# Designing a minibinder against a Moraxellaceae sulfurtransferase

The target is a sulfurtransferase from Moraxellaceae, possibly a single domain of it: MPIEIPTVDSDGHLINHLEWTPEVAHLLAAHDDLVLTEVHLQVLFAMRIFYQRFEHAPATRPLIKFLLQSIGPEMTNAHLMALFNTGLVARTLARLSGLPKPANCL

The starting binder is: MDLDEFFEEIERKARKSPEYQTFYQFLQYLARNNPDKSREELLREMRRMYRNFKEFLKALREN

In silico complex, binder last:
Amino acid sequence: MPIEIPTVDSDGHLINHLEWTPEVAHLLAAHDDLVLTEVHLQVLFAMRIFYQRFEHAPATRPLIKFLLQSIGPEMTNAHLMALFNTGLVARTLARLSGLPKPANCL
Amino acid sequence: MDLDEFFEEIERKARKSPEYQTFYQFLQYLARNNPDKSREELLREMRRMYRNFKEFLKALREN
Repeated sequence: MPIEIPTVDSDGHLINHLEWTPEVAHLLAAHDDLVLTEVHLQVLFAMRIFYQRFEHAPATRPLIKFLLQSIGPEMTNAHLMALFNTGLVARTLARLSGLPKPANCL
Repeated sequence: MDLDEFFEEIERKARKSPEYQTFYQFLQYLARNNPDKSREELLREMRRMYRNFKEFLKALREN
């Protein structure tokens, strides 16, 4: 049975974040030709745990701060850019973790 | 403590905590995607991840 992809908006973000699973994450990442590893999934689960506490996706700096505590000291912005093959870390991670785009500061 | 007992502990906490529900989901993912790892190896790795997860939760509560 093929895995059904939940509804996404025009930017590729899940409409209902409750429909996210790690299997859905692999499908979302395949759109970017990215194959997710265990380290990728650790980052995505950290994003979702953050969202459950604060009810918004993190911007890059708060995200890196919490990833240093969760995964380890090598979690820098440059590492995340390389790991996810993106210059837009916070946006890409929100999308792959099934969360809305990070909120503007204003 | 064996792997089953570990999972039962996390599941009990997940009933009352969305963050633990997410962590439990991650552990289930690891188990089904590492069929060739021994139960002892999985438990060792999952206990390390659990320590890190608890530090993460502590940081979230302080913010």

Every structure and every effect on binding described here is computed by a model, and none is measured in a laboratory.

1. For Glu55Asp/Leu60Trp, in the binder's third helix, the predicted change in binding is negligible. Position 55 has no stable contact either way. Leu60 rests against target Arg53, Phe54 and Phe66. Tryptophan keeps both phenylalanines, reaches target Lys65, and hydrogen-bonds with target Arg53 and Gln69. Contacts lost elsewhere may offset these gains, and the starting design remains the current lead.

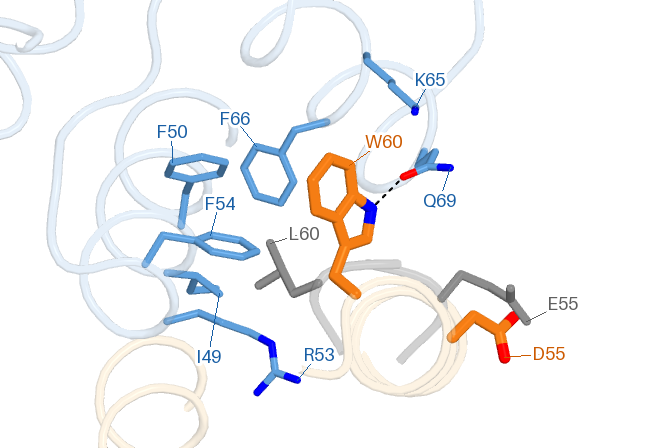
Leu60Trp and Glu55Asp near target Arg53, Phe54, Phe66 and Gln69, with old side chains gray, new ones orange and target residues blue. These views use one predicted model apiece and draw its polar contacts as dashes; only those that persist from model to model count as bonds in the text.

2. Modeling suggests that, upon Thr22Asp, the binder loses affinity. Thr22, in the second helix, lies against target Phe45 and Ile49 and hydrogen-bonds to target Gln52. The mutant cannot be placed reliably, so its contacts are unknown, but a charge is probably costly to bury against those nonpolar residues. We keep threonine.

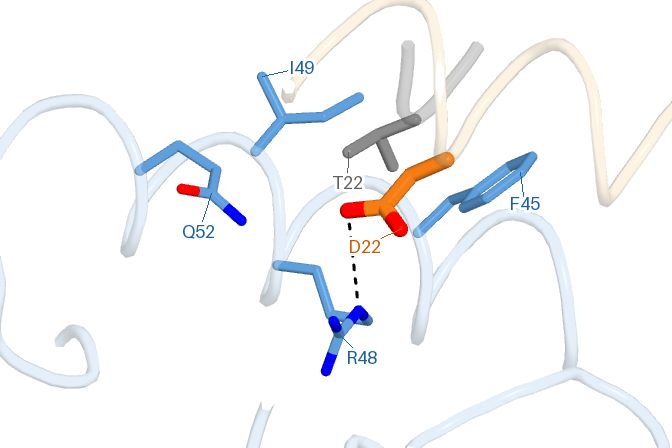
Thr22Asp with target Phe45, Arg48, Ile49 and Gln52.

3. Carrying Thr22Ile/Phe26Gln, the binder is greatly improved in predicted binding over the current lead. Ile22 gives up the hydrogen bond but lies across target Phe45, Arg48, Ile49 and Gln52. Gln26 retains only target Phe45, whereas phenylalanine also reached Leu41 and Gln42. Better nonpolar cover at 22 is a plausible explanation, although we cannot separate the substitutions. Both are carried forward.

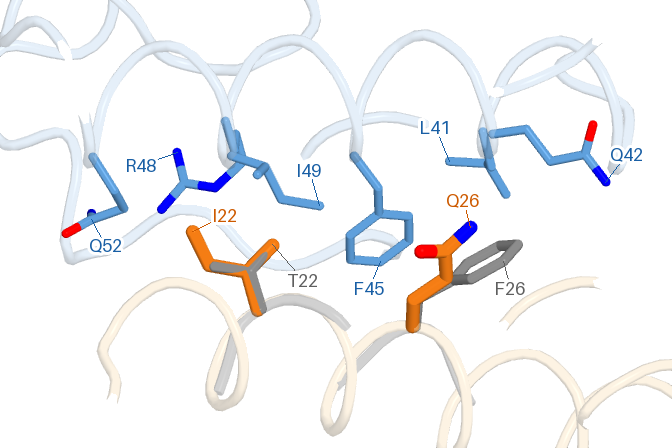
Thr22Ile and Phe26Gln with target Leu41, Gln42, Phe45 and Ile49.

4. As for Glu19Asn/Arg32Ile/Ala59Leu, predicted binding suffers badly. In the current lead, Glu19 touches target Ile49 and Gln52, Arg32 forms a salt bridge with target Glu23, and Ala59 meets target Phe66. Isoleucine cannot make that bridge, but with no trustworthy model of the complex, the cause stays open. We keep none of these.

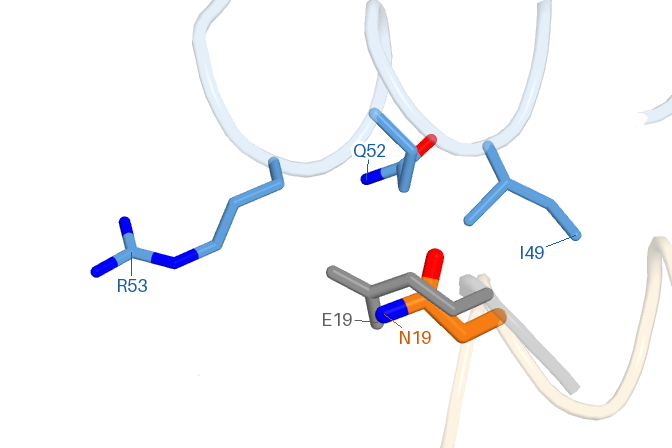
Glu19Asn with target Ile49, Gln52 and Arg53.

5. With Glu19Tyr/Arg48Tyr/Leu60Glu, the binder is expected to hold the target far less firmly. Tyr19 adds contact with target Arg53, and binder position 48 stays uninvolved. Glu60 forms a salt bridge with target Arg53 but abandons target Phe50, Phe54 and Phe66. The bridge is probably poor compensation for uncovering that aromatic patch, and the current lead stands.

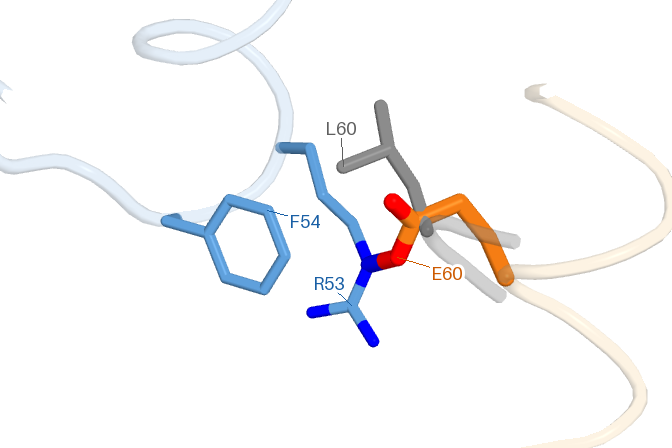
Leu60Glu with target Arg53 and Phe54, the old binder laid onto the new pose.

6. For Phe56Met, the computed change in binding is a clear increase. Methionine meets the same target residues as phenylalanine, namely Ala46, Ile49, Phe66 and Ser70, so the contacts alone do not explain the gain. A flexible chain may fit this spot better than a rigid ring. This mutant becomes the current lead.

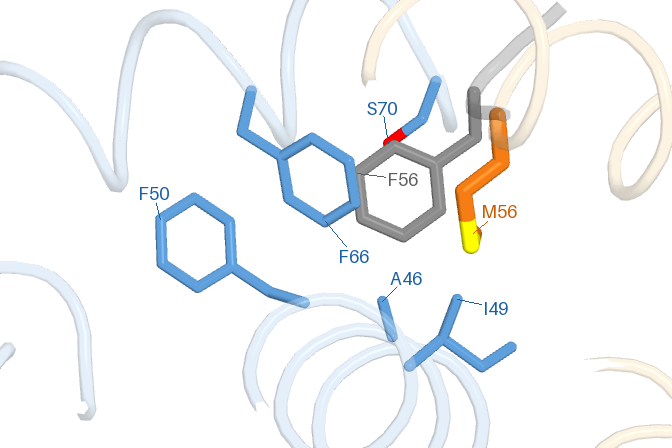
Phe56Met with target Ala46, Ile49, Phe66 and Ser70.

7. Upon Pro18Gly/Ala59Ile, modeling suggests that the binder gains affinity. Pro18 leans on target Gln52, which glycine only grazes. Ala59 by now touches target Gln69, and the larger isoleucine extends to Ser70 as well. Binder Gln25 also picks up a hydrogen bond to the backbone of target Trp20. Either substitution could be responsible, and we carry both forward.

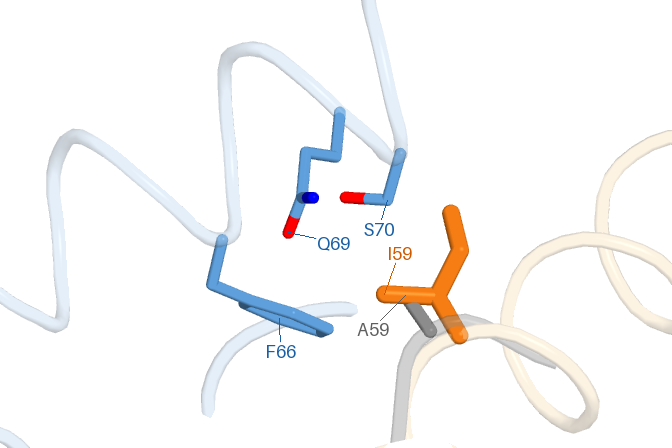
Ala59Ile with target Phe66, Gln69 and Ser70.

8. Carrying Tyr29His/Leu60Phe, the binder is impaired in predicted binding relative to the current lead. Tyr29, in the second helix, lies against target Pro22, Glu23 and Leu41 and hydrogen-bonds to target His26. The shorter histidine loses both Glu23 and that bond, while Phe60 keeps all of leucine's neighbors. That points tentatively to position 29, and we adopt neither substitution.

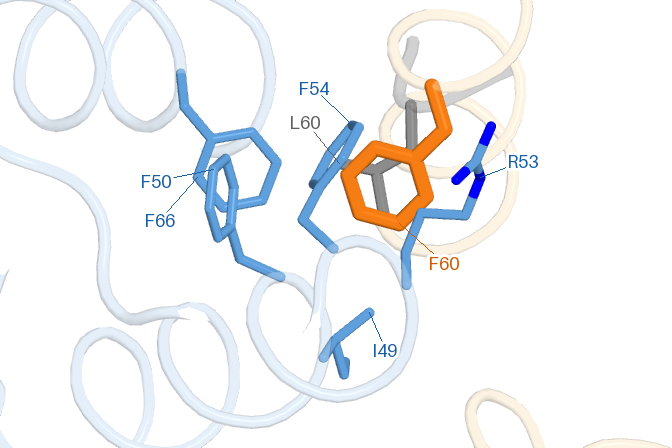
Leu60Phe with target Ile49, Phe50, Arg53, Phe54 and Phe66.

9. When it comes to Tyr29Phe/Ile59Arg, modeled binding suffers severely. Phe29 touches target Glu23 and His26, but it has no hydroxyl for the hydrogen bond and leaves target Pro22 and Leu41. Arg59 trades isoleucine's contacts with target Gln69 and Ser70 for a hydrogen bond to the backbone of target Ile71. Both changes may contribute, and the current lead stays.

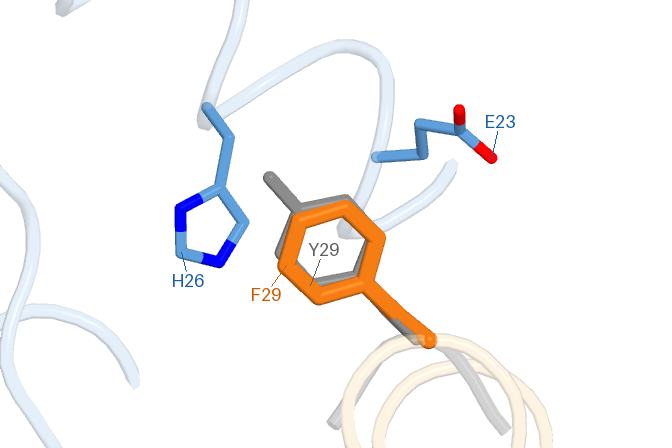
Tyr29Phe with target Glu23 and His26, the old binder laid onto the new pose.

10. With Glu45Lys/Asn52Ile/Glu55Arg, all in the third helix, the binder is predicted to hold the target more firmly. Glu45 sits near the like charge of target Glu38, and lysine turns that repulsion into a salt bridge. Positions 52 and 55 have no stable partners in the current lead. Now Ile52 meets target Ile71, and Arg55 hydrogen-bonds to the backbone of target Ser70. Each makes chemical sense, though none is tested alone, and we keep all three.

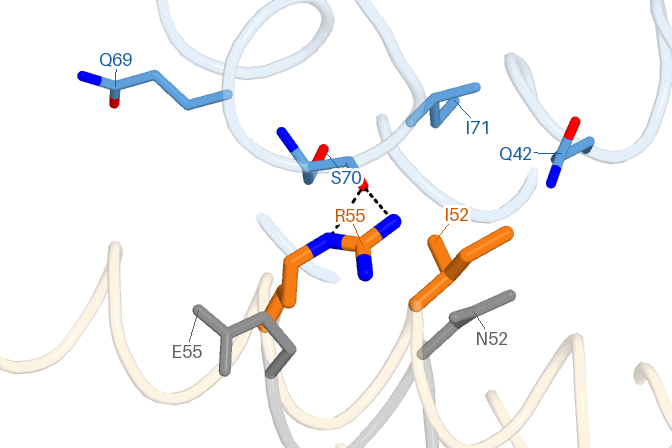
Glu55Arg and Asn52Ile with target Gln42, Gln69, Ser70 and Ile71.

11. For Tyr29Gln/Phe53Leu/Arg55Glu, the predicted change in binding is a large decrease. Of tyrosine's target partners, Gln29 retains only Pro22. Leu53 touches target Ile49, as phenylalanine does. Glu55 stays beside target Ser70 but cannot donate arginine's hydrogen bond to its backbone. The losses at 29 and 55 are the likelier causes, and the current lead is unchanged.

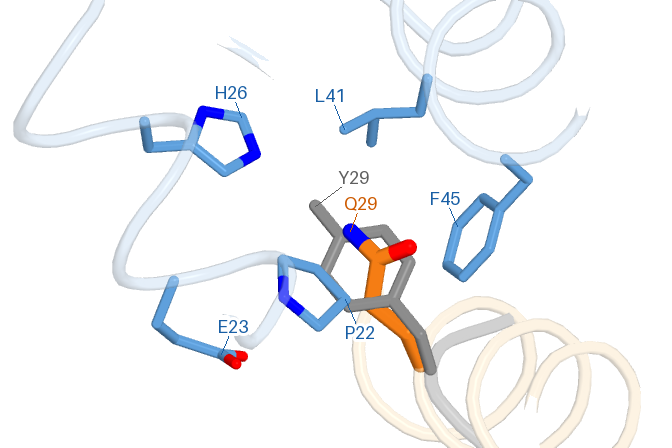
Tyr29Gln with target Pro22, Glu23, His26 and Leu41.

12. Modeling suggests that, upon Gln25Arg/Met56Phe, the binder loses much of its affinity. Arg25 preserves the hydrogen bond to target Trp20, but leaves target Pro22 and Phe45 and brings positive charge near target Arg48. Phe56 exchanges target Ile71 for Ile49, undoing a substitution favored earlier. Repulsion and poorer fit may add together, and we retain the current lead.

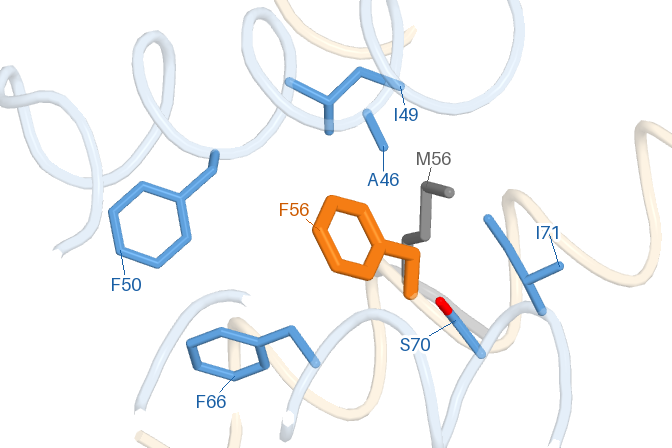
Met56Phe with target Ala46, Ile49, Phe66, Ser70 and Ile71.

13. Carrying Leu60Val, the binder is essentially unchanged in predicted binding. The shorter valine no longer reaches target Ile49 or Phe50, but it still covers Arg53, Phe54 and Phe66, and its backbone hydrogen-bonds to that arginine. This patch seems to allow some variation in nonpolar size. Leucine stays.

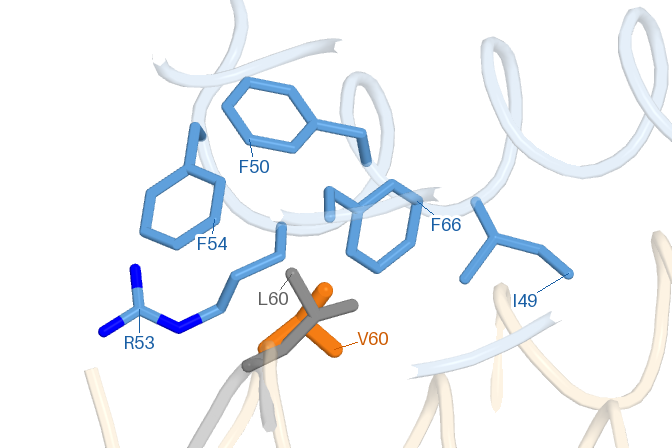
Leu60Val with target Ile49, Phe50, Arg53, Phe54 and Phe66.

14. In the case of Gln25Phe, computed binding is practically unaffected. The ring loses the hydrogen bond to target Trp20, keeps target Pro22 and Phe45, and adds target Thr21. Nonpolar contact can apparently stand in for the bond, but without an advantage, so glutamine remains.

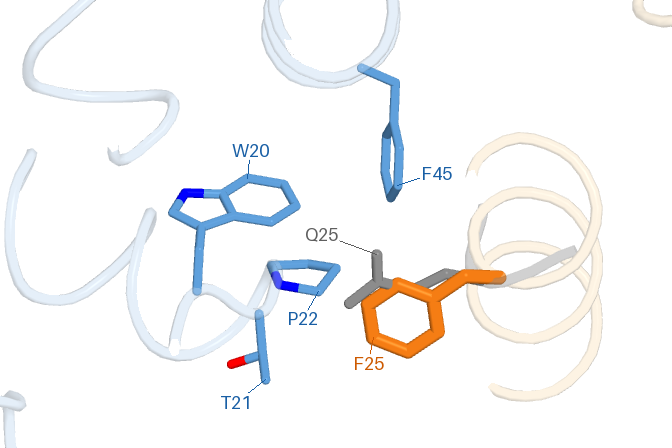
Gln25Phe with target Trp20, Thr21, Pro22 and Phe45.

15. With Gln25Met/Arg61Glu, the binder is expected to hold the target about as firmly. Met25 rests against target Trp20, Pro22 and Phe45, again without the hydrogen bond. Binder position 61 has no lasting contact with either charge, which may be why the reversal is tolerated. The current lead stands.

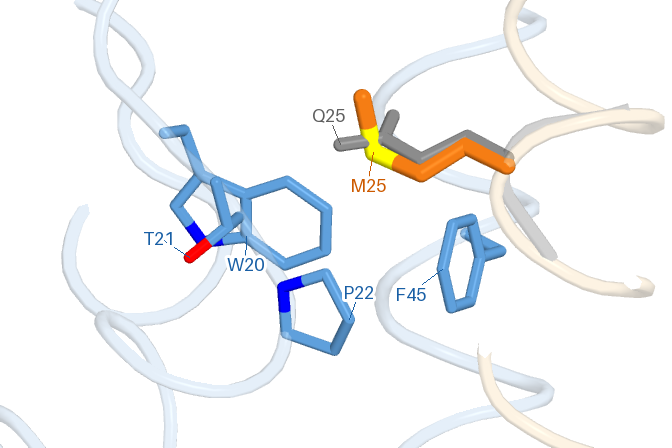
Gln25Met with target Trp20, Thr21, Pro22 and Phe45.

16. For Met56Asn/Leu60Phe, the modeled change in binding is a steep decrease. The short, polar Asn56 keeps only target Ser70, giving up Ala46, Phe66 and Ile71. Phe60 this time loses target Ile49 and Phe50, and binder Ile52 also parts from target Ile71. The third helix probably depends on this nonpolar cover, and we keep neither substitution.

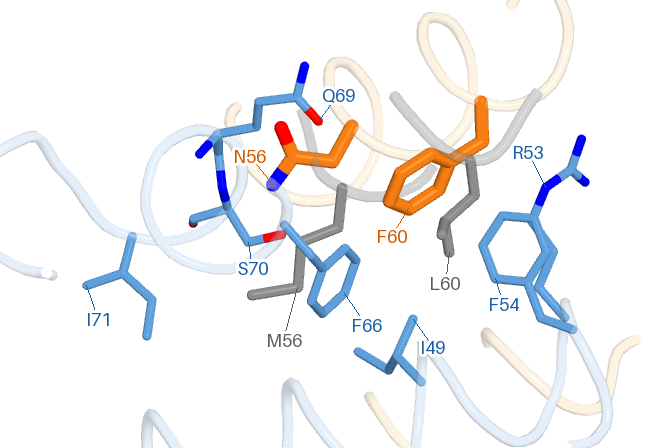
Leu60Phe and Met56Asn with target Phe54, Phe66, Ser70 and Ile71.

17. Upon Phe53Arg, modeling suggests that the binder loses a great deal of affinity. Binder Phe53 rests on target Ile49, while arginine finds no consistent partner. This lone substitution shows that a modest-looking contact position can matter greatly. The ring may also support the binder's own fold. Phenylalanine stays.

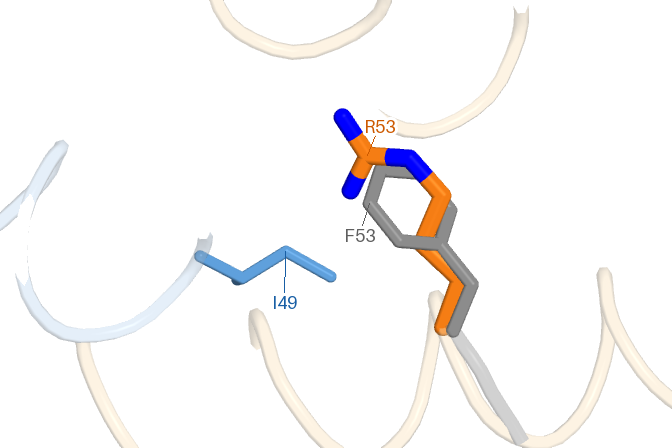
Binder Phe53Arg with target Ile49.

18. Carrying Tyr29Leu/Met56Phe/Leu60Phe, the binder is strongly impaired in predicted binding relative to the current lead. No dependable arrangement emerges, so we cannot read the new contacts. Leucine cannot supply tyrosine's hydrogen bond to target His26, and the added rings may crowd the area around target Phe66. We set this mutant aside.

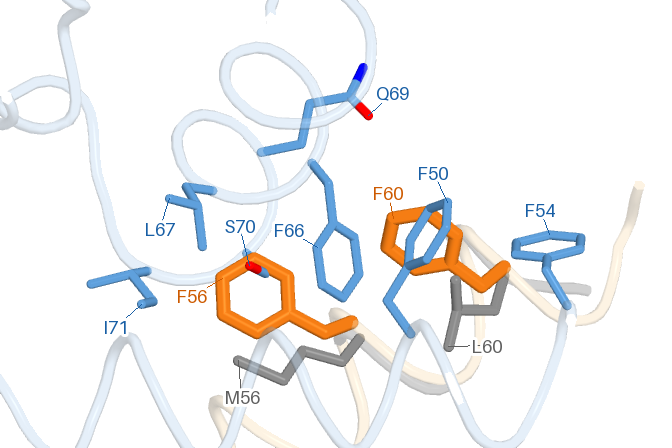
Leu60Phe and Met56Phe with target Phe50, Phe54, Phe66 and Ile71, the mutant laid onto the earlier design's pose.

19. With regard to Ile22Tyr/Tyr29Gly/Arg32Ile, predicted binding suffers heavily. Tyr22 keeps isoleucine's neighbors and adds a hydrogen bond to target Gln52. However, Gly29 only brushes target Pro22, and Ile32 loses the salt bridge to target Glu23. Releasing this end of the second helix probably outweighs any gain at 22, so the current lead holds.

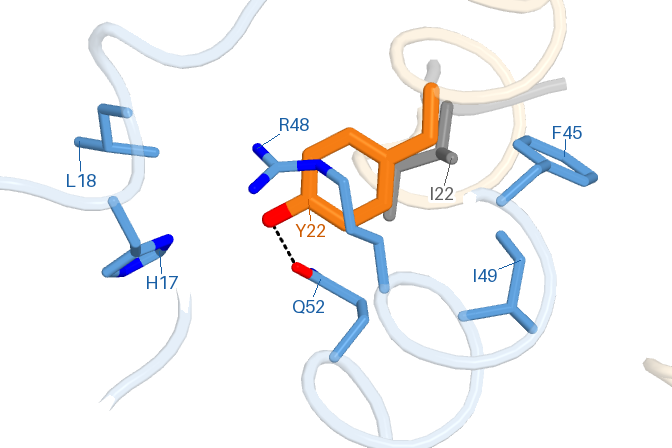
Ile22Tyr with target Phe45, Arg48, Ile49 and Gln52.

The best design overall is mutant 10, which carries Pro18Gly/Thr22Ile/Phe26Gln/Glu45Lys/Asn52Ile/Glu55Arg/Phe56Met/Ala59Ile. Its interface is modeled with confidence, and it is predicted to bind far better than the starting design: MDLDEFFEEIERKARKSGEYQIFYQQLQYLARNNPDKSREELLRKMRRMYRIFKRMLKILREN

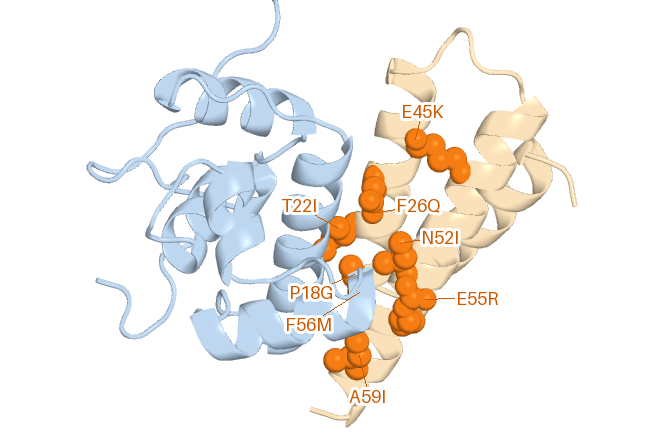
The whole final complex, with the target pale blue, the binder pale orange and side chains that differ from the start as orange spheres.

So what does this target want? The predictions favor nonpolar cover from two helices, with polar contacts around it. In the binder's second helix, they favor isoleucine at 22, over target Phe45 and Ile49, and tyrosine at 29, bonded to target His26. Every mutant replacing Tyr29 fares worse, though each has other substitutions too. In the third helix, they favor phenylalanine at 53, methionine at 56 and a nonpolar residue at 60, facing the surface formed by target Ile49, Phe54 and Phe66. Isoleucines at 52 and 59 extend this cover toward target Gln69, Ser70 and Ile71.

Around that center, the favored design pairs Arg32 with target Glu23, Lys45 with target Glu38, and Arg55 with the backbone of target Ser70, although none of these is tested in isolation. Binder position 25 accepts glutamine, phenylalanine or methionine.

The predictions argue against aspartate at binder position 22 and arginine at 53. On the weaker evidence of combined substitutions, they also disfavor glutamate at 60, asparagine at 56, and a positive charge at 25, near target Arg48.